# Mutating an antibody against a Pseudomonas sporulation repeat-containing protein

The target is a sporulation repeat-containing protein from the Pseudomonas syringae group, possibly a single domain of it: MDANGLSISWSVQLASMSNRANADNLQKTLRTQGYNAYIRTADGVNRVFVGPLIERAEADRLRDQLDKQQKLKGIVVRFQPERG

The starting antibody Fv, with each chain numbered sequentially: VH: QVQLQQSDAELVKPGASVKISCKASGYTLSEFIIHWVKQKPEQGLEWIGYIFNGDGDTKYNEKFKGKATLTADKSSSTAYMQLNSLTSEDSAVYFCKMAHPSYWGQGTTLTVSS VL: DIVMTQSQKFMSTSLGNRVSVTCKASQNVGNFVAWFQQKPGQSPKTLIYSTTIRASGVPDRFTGSGSGTDFTLTINNVQSEDLAEYFCQQIRNGILTFGGGTKLEIK

A model of the two together, with the target as the first chain:
Amino acid sequence: MDANGLSISWSVQLASMSNRANADNLQKTLRTQGYNAYIRTADGVNRVFVGPLIERAEADRLRDQLDKQQKLKGIVVRFQPERG
Amino acid sequence: QVQLQQSDAELVKPGASVKISCKASGYTLSEFIIHWVKQKPEQGLEWIGYIFNGDGDTKYNEKFKGKATLTADKSSSTAYMQLNSLTSEDSAVYFCKMAHPSYWGQGTTLTVSS
Amino acid sequence: DIVMTQSQKFMSTSLGNRVSVTCKASQNVGNFVAWFQQKPGQSPKTLIYSTTIRASGVPDRFTGSGSGTDFTLTINNVQSEDLAEYFCQQIRNGILTFGGGTKLEIK
Repeated sequence: MDANGLSISWSVQLASMSNRANADNLQKTLRTQGYNAYIRTADGVNRVFVGPLIERAEADRLRDQLDKQQKLKGIVVRFQPERG
Repeated sequence: QVQLQQSDAELVKPGASVKISCKASGYTLSEFIIHWVKQKPEQGLEWIGYIFNGDGDTKYNEKFKGKATLTADKSSSTAYMQLNSLTSEDSAVYFCKMAHPSYWGQGTTLTVSS
Repeated sequence: DIVMTQSQKFMSTSLGNRVSVTCKASQNVGNFVAWFQQKPGQSPKTLIYSTTIRASGVPDRFTGSGSGTDFTLTINNVQSEDLAEYFCQQIRNGILTFGGGTKLEIK
């Protein structure tokens, strides 16, 4: 459980892009492939993620398959819900 | 646990409209895709479309354009599907489905009867 | 539209056996294939996506394989709780289509 009572979960961070339009395009592509893709923007960088996934092992498999099948290198990170 | 809770079964007359809801509970998650799927008895599954709850991004199966309208209320983590101009062919169980985490709603039975 | 064909409507097996459910796409769908399990009176449950990735909570006796047009869900060491209907699904270009289903009976 995290500090908000949410189950610990994982996302694959796939890209960090300064160009928002490029990040939007990748997000759209991933969504049309059946993934839950989302963007976090901070300090002028747009980061594209797929997740959240409940098991770290699932996130590891997804990261590896995206690298192998689509040449999208990613890292597995803890999912961070947005805060208001 | 995250769950998708759908609204109750509907019995309606031909020509009416219905709005089916799908609420994500367990925690509030503003960044998820909801797919809608139709299943008639003893028949396969048929995809209607999706909506991304965070930004309203939508995509429809061409067969259901004009029949179905997908909307979402981000603040309540609820997605909606409105079905218009109902006929007996719309009688089915309708599911909502989340991609990640991968969950399916319990289904909403729609019966269109004269 | 891309048609997903599950040529076996029914299959029967015994506890502990290996069973393979097949799905053929009418055109190349890459690796964008998922498998769902639906038990009588229940909602579907996602088993596999992207051809090989098990969803969280799915036992490792379920494996997926294939590419292009030919896809297989393999269930090793079949258990009594595997009594269900199994559907494949493709998502090429954002358009989803489902196979007609394969009902698995366990003797």

Every structure and binding outcome here comes from a computer model, and none has been measured.

## 1. Light-chain I91S

Ile91, in CDR-L3, rests against the target's Thr32, Gln33 and Gly34. Is I91S beneficial, detrimental or neutral?

Prediction: strongly detrimental. Serine hydrogen-bonds to the Gln33 backbone, but the packing disappears, and CDR-H3 loses target Gly51, Leu53 and Ile54. One polar bond apparently cannot replace isoleucine's bulk.

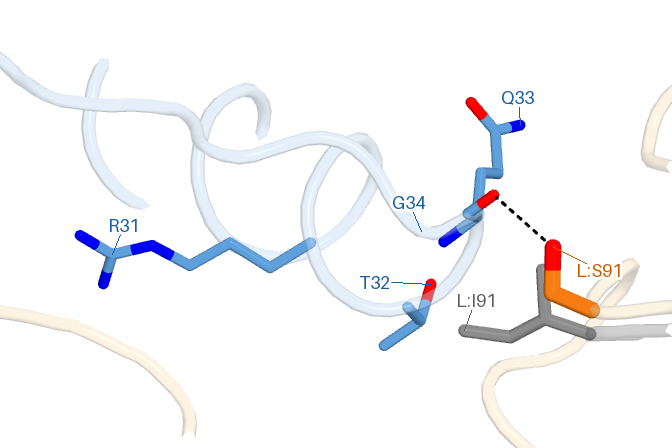
Light-chain I91S beside target Arg31 to Gly34, with the old side chain gray, the new one orange and the target blue. Only one of the repeated predictions is pictured each time, with dashes for its possible hydrogen bonds; the description keeps to bonds found in a majority of the models.

## 2. Light-chain T52D

Thr52, in CDR-L2, hydrogen-bonds to target Gln65. Does T52D strengthen or weaken binding?

Prediction: it strengthens binding, and this mutant becomes the parent. Aspartate keeps the bond, while light-chain Asn31 also reaches Gln65 and heavy-chain Val2 meets target Leu6. The carboxylate may be a better acceptor for glutamine's amide.

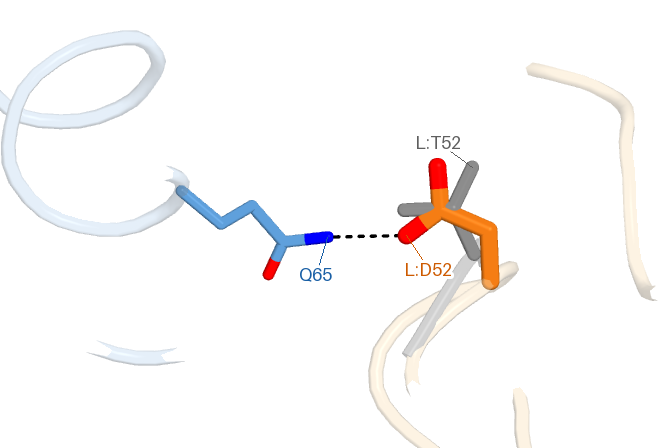
Light-chain T52D with target Gln65.

## 3. Light-chain N31F

Asn31, in CDR-L1, now hydrogen-bonds to target Gln65. What does N31F do to binding?

Prediction: binding is enhanced, and N31F carries forward. The ring lies against Gln65, Gln69 and Gln70 on a target helix. Glutamines offer methylene groups and flat amides, and covering three probably outweighs one hydrogen bond.

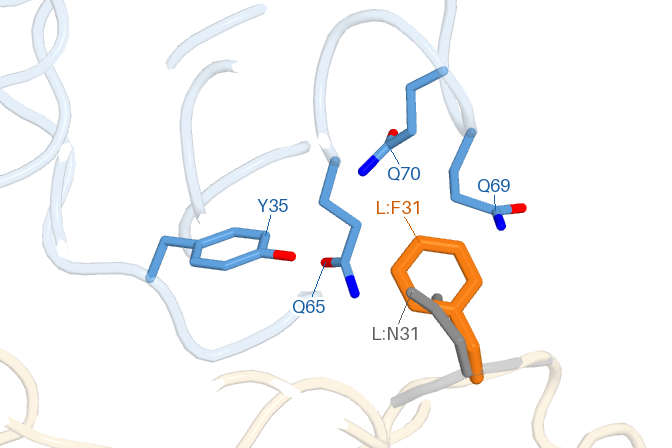
Light-chain N31F with target Tyr35, Gln65, Gln69 and Gln70.

## 4. Light-chain F31G

The new Phe31 covers those three target glutamines. Where does F31G stand relative to the parent?

Prediction: behind it. Glycine makes no lasting contact with the target, which supports the idea that the ring itself contributes.

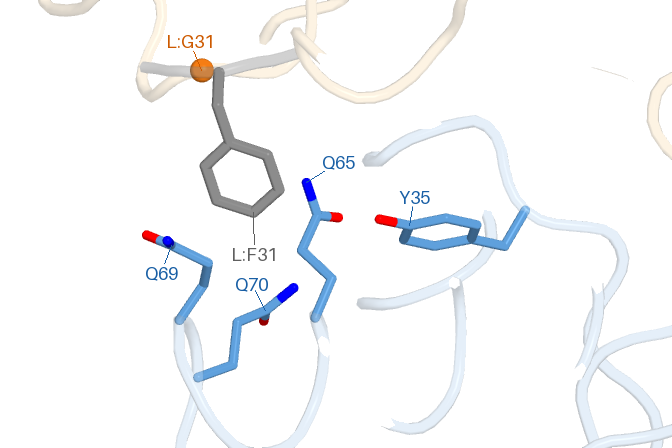
Light-chain F31G with target Tyr35, Gln65, Gln69 and Gln70.

## 5. Light-chain Y49F

Framework residue Tyr49 touches target Tyr35 and Glu58, hydrogen-bonding to the latter. Is Y49F helpful, harmful or neutral?

Prediction: very harmful. Phenylalanine still touches Glu58 but loses the hydrogen bond and the Tyr35 contact. The missing hydroxyl likely both binds the carboxylate and positions the ring.

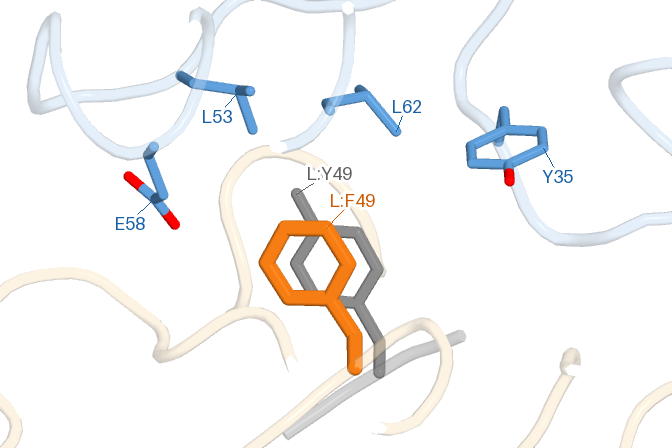
Light-chain Y49F with target Tyr35, Leu53, Glu58 and Leu62.

## 6. Heavy-chain H100Y

His100, in CDR-H3, nestles among target Tyr35, Asn36, Gly51 and Leu53. Does H100Y tighten or loosen binding?

Prediction: it loosens binding. Tyrosine trades that packing for contact with Gly34 and backbone hydrogen bonds to Gly34 and Asn36. Some new contacts form elsewhere, but heavy-chain Glu31 loses its bonds to target Asn36 and Arg40. The larger ring seems to fit histidine's niche poorly.

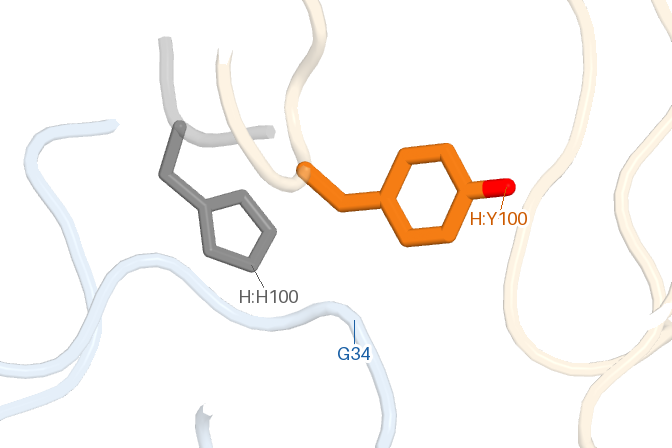
Heavy-chain H100Y near target Gly34, with the parent laid onto the mutant's pose.

## 7. Heavy-chain D55N

Asp55, in CDR-H2, forms a salt bridge with target Arg31. How does D55N affect binding?

Prediction: binding is reduced. Asparagine makes no steady contact, and CDR-H1 reshuffles, gaining some packing but losing Glu31's bonds to target Asn36 and Arg40. Since the two side chains are similar in size, charge is probably what matters.

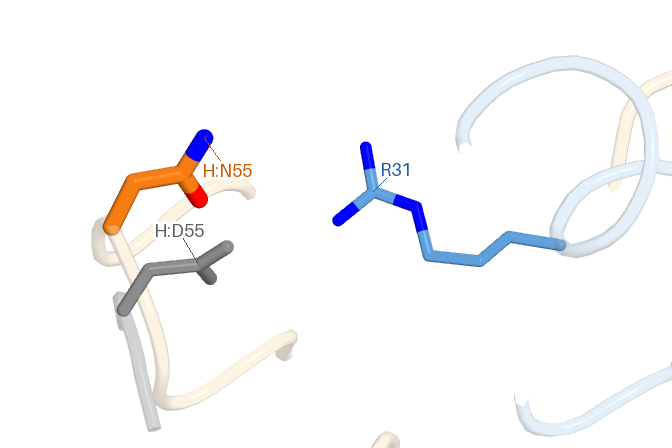
Heavy-chain D55N with target Arg31.

## 8. Light-chain R54L

Arg54, in CDR-L2, makes a backbone hydrogen bond to target Arg61, placing two positive charges close together. How does R54L compare with the parent?

Prediction: about level, and the parent stays. Leucine keeps the backbone bond and removes the charge pairing, so any repulsion was presumably small.

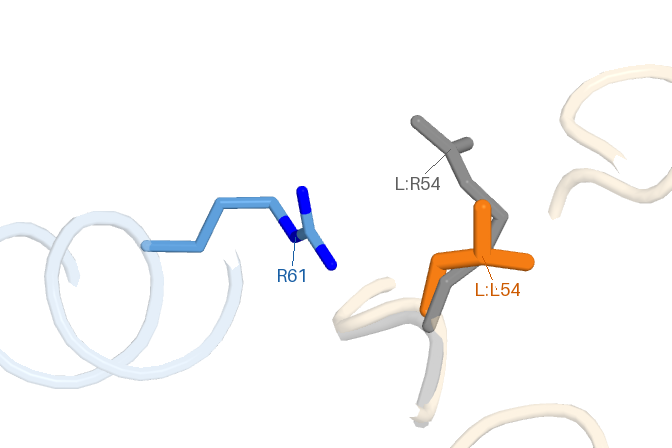
Light-chain R54L with target Arg61.

## 9. Light-chain F32L

Phe32, in CDR-L1, leans on target Gln33. Is F32L beneficial, detrimental or neutral?

Prediction: detrimental. Leucine still touches Gln33, so the contacts do not explain the drop. A flat ring may simply cover this surface better.

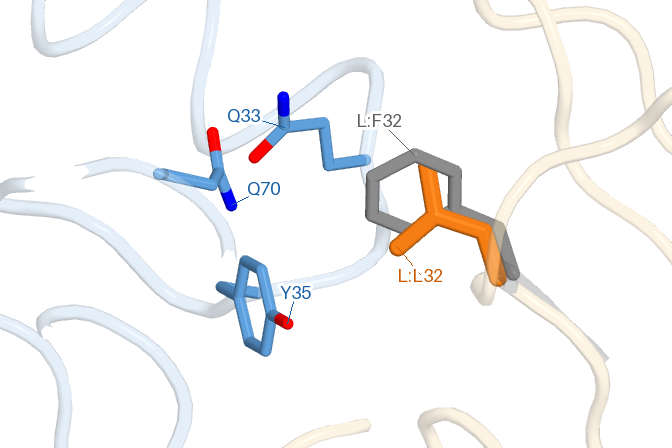
Light-chain F32L with target Gln33, Tyr35 and Gln70.

## 10. Heavy-chain F32H / light-chain R92N

Heavy-chain Phe32, in CDR-H1, only grazes target Asn36, and light-chain Arg92, in CDR-L3, has no steady target contact. Does F32H/R92N strengthen or weaken binding?

Prediction: it strengthens binding, and both mutations join the parent. His32 settles against target Pro52, light-chain Phe32 picks up target Tyr35, and Asn92 stays out of contact. The added packing may help, but neither mutation can be credited alone.

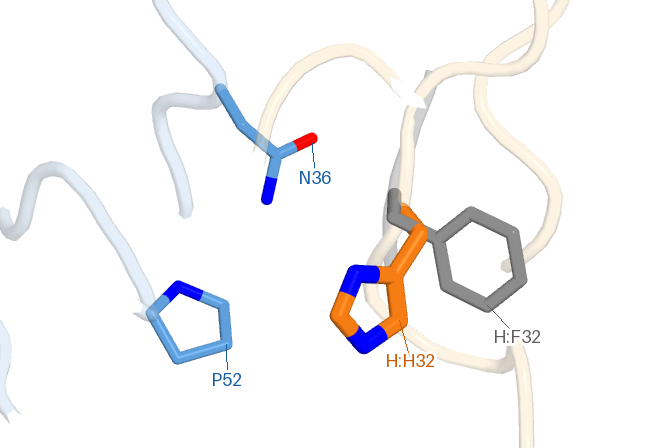
Heavy-chain F32H with target Asn36 and Pro52.

## 11. Light-chain N92F/G94A

In CDR-L3, Asn92 stays clear of the target, while Gly94 shares a backbone hydrogen bond with target Thr32. What is the consequence of N92F/G94A?

Prediction: greatly reduced binding. Ala94 keeps the bond and adds packing with Thr32, Phe92 finds no partner, and heavy-chain Lys74 gains a salt bridge to target Glu82. These contacts do not account for the loss. Either mutation might strain the loop.

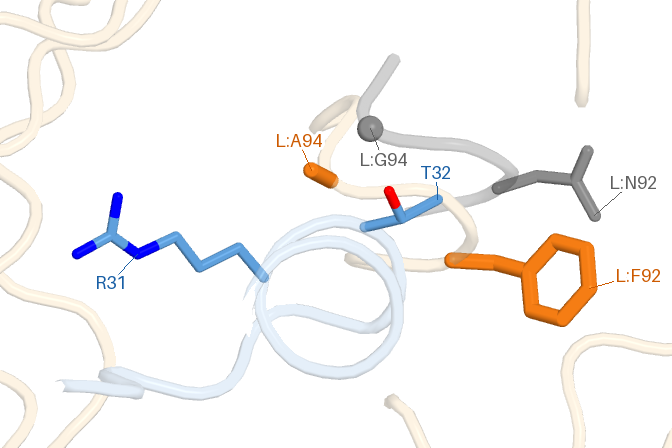
Light-chain N92F/G94A with target Arg31 and Thr32.

## 12. Heavy-chain E31Y/D55I

Glu31, in CDR-H1, forms a salt bridge with target Arg40 and a backbone hydrogen bond with Asn36, and touches Tyr38 and the like-charged Glu82. Heavy-chain Asp55 pairs with target Arg31. Where does E31Y/D55I place against the parent?

Prediction: far behind. The model cannot place this mutant reliably, so its contacts are unknown. Removing two acids that face arginines is a plausible cause, though their shares cannot be separated.

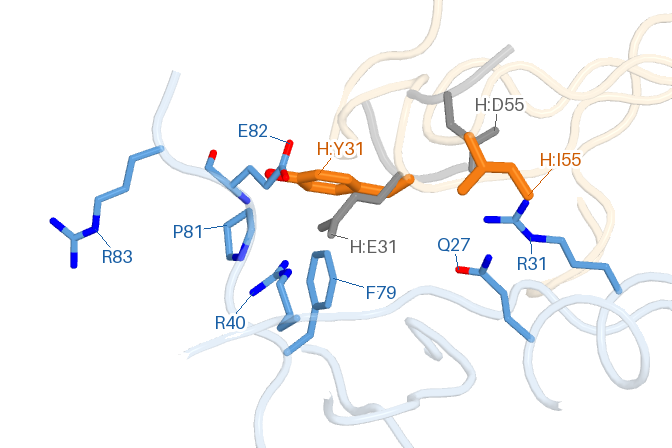
Heavy-chain E31Y/D55I laid onto the parent's pose, near target residues including Arg31, Arg40 and Glu82.

## 13. Light-chain Y49R

Tyr49 sits against target Tyr35 and donates a hydrogen bond to Glu58. Is Y49R favorable, unfavorable or neutral?

Prediction: highly unfavorable. Arginine forms a salt bridge with Glu58 and a hydrogen bond with Gln65, but loses Tyr35. The antibody shifts, and the heavy chain gives up contacts with target Asn36 and Gly51. Complementary charge seems no substitute for tyrosine's shape.

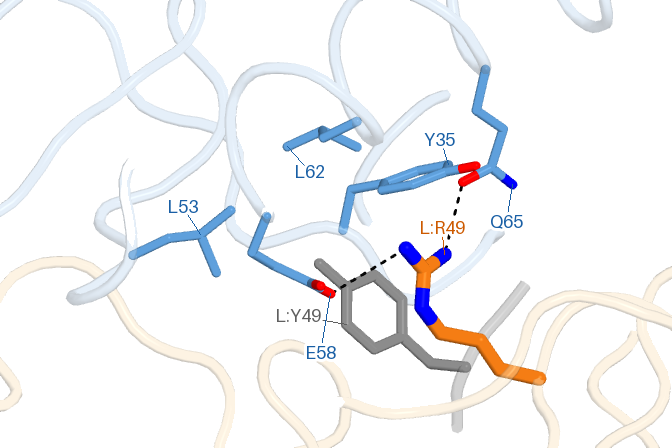
Light-chain Y49R with target Tyr35, Leu53, Glu58, Leu62 and Gln65.

## 14. Heavy-chain H100T

His100 contacts target Tyr35 and Asn36 on one loop and Gly51 and Leu53 on another. Does H100T raise or lower affinity?

Prediction: it lowers affinity. Threonine touches Gly51, Pro52 and Leu53 but leaves Tyr35 and Asn36. Taken with H100Y, this suggests histidine has the size and shape to span both loops.

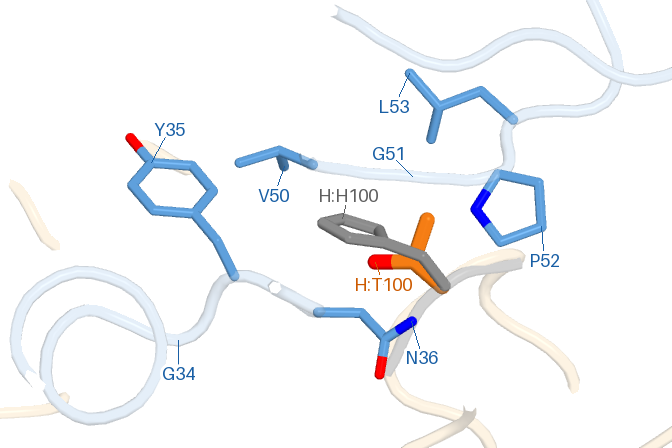
Heavy-chain H100T with target Gly34 to Asn36 and Val50 to Leu53.

## 15. Light-chain Y49V

Tyr49 links target Tyr35 and Glu58. What happens to binding with Y49V?

Prediction: it falls sharply. Valine has no stable contact and the antibody moves, gaining heavy-chain contacts elsewhere while His100 loses target Tyr35 and Asn36. All three replacements point to a need for ring and hydroxyl together.

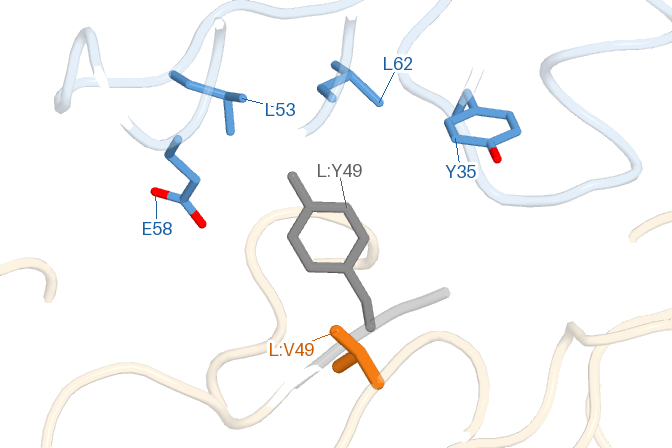
Light-chain Y49V with target Tyr35, Leu53, Glu58 and Leu62.

## 16. Heavy-chain I33F

Ile33, in CDR-H1, fits against target Arg31 and Asn36, with a backbone hydrogen bond to Asn36. Where does I33F stand relative to the parent?

Prediction: far behind. Phenylalanine keeps that bond and Arg31, and reaches Tyr35. However, heavy-chain Glu31 loses its bond to Asn36, and His100 loses Asn36 and Gly51. The ring probably crowds its neighbors off the target.

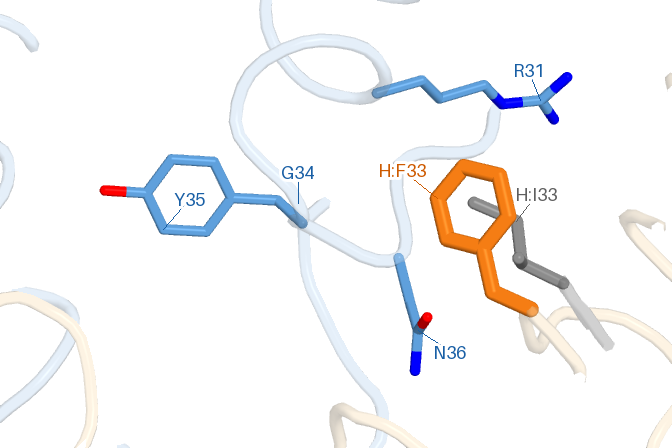
Heavy-chain I33F with target Arg31, Gly34, Tyr35 and Asn36.

## What this target wants

The best design is mutant 10, which carries light-chain N31F/T52D/R92N and heavy-chain F32H. It is predicted to bind far better than the start, with a confidently modelled interface.

Its sequence: VH: QVQLQQSDAELVKPGASVKISCKASGYTLSEHIIHWVKQKPEQGLEWIGYIFNGDGDTKYNEKFKGKATLTADKSSSTAYMQLNSLTSEDSAVYFCKMAHPSYWGQGTTLTVSS VL: DIVMTQSQKFMSTSLGNRVSVTCKASQNVGFFVAWFQQKPGQSPKTLIYSTDIRASGVPDRFTGSGSGTDFTLTINNVQSEDLAEYFCQQINNGILTFGGGTKLEIK

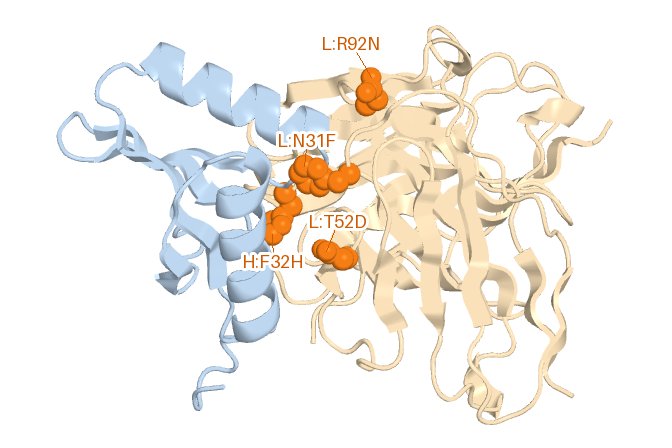
The final complex, with the target pale blue, the antibody pale orange and the mutated side chains as orange spheres.

On the light chain, the predictions favor tyrosine at 49 for target Tyr35 and Glu58, and isoleucine's bulk at 91 for Thr32 and Gln33. They also favor aromatic rings at 31 and 32 against the target's glutamines, and aspartate at 52 for Gln65. Position 54 tolerates leucine, apparently because it binds through its backbone.

On the heavy chain, they favor histidine at 100 and isoleucine at 33, both fitted around target Asn36. The target's Arg31 is met by Asp55 and the untested Asp57, and its Arg40 by Glu31. His32 against target Pro52 looks useful, though it was only tried with light-chain R92N.

The predictions argue against removing heavy-chain acids that face arginines, enlarging heavy-chain 33, resizing heavy-chain 100, replacing light-chain Tyr49 or combining light-chain N92F/G94A. A new hydrogen bond or salt bridge is not expected to help if it costs the close packing around it.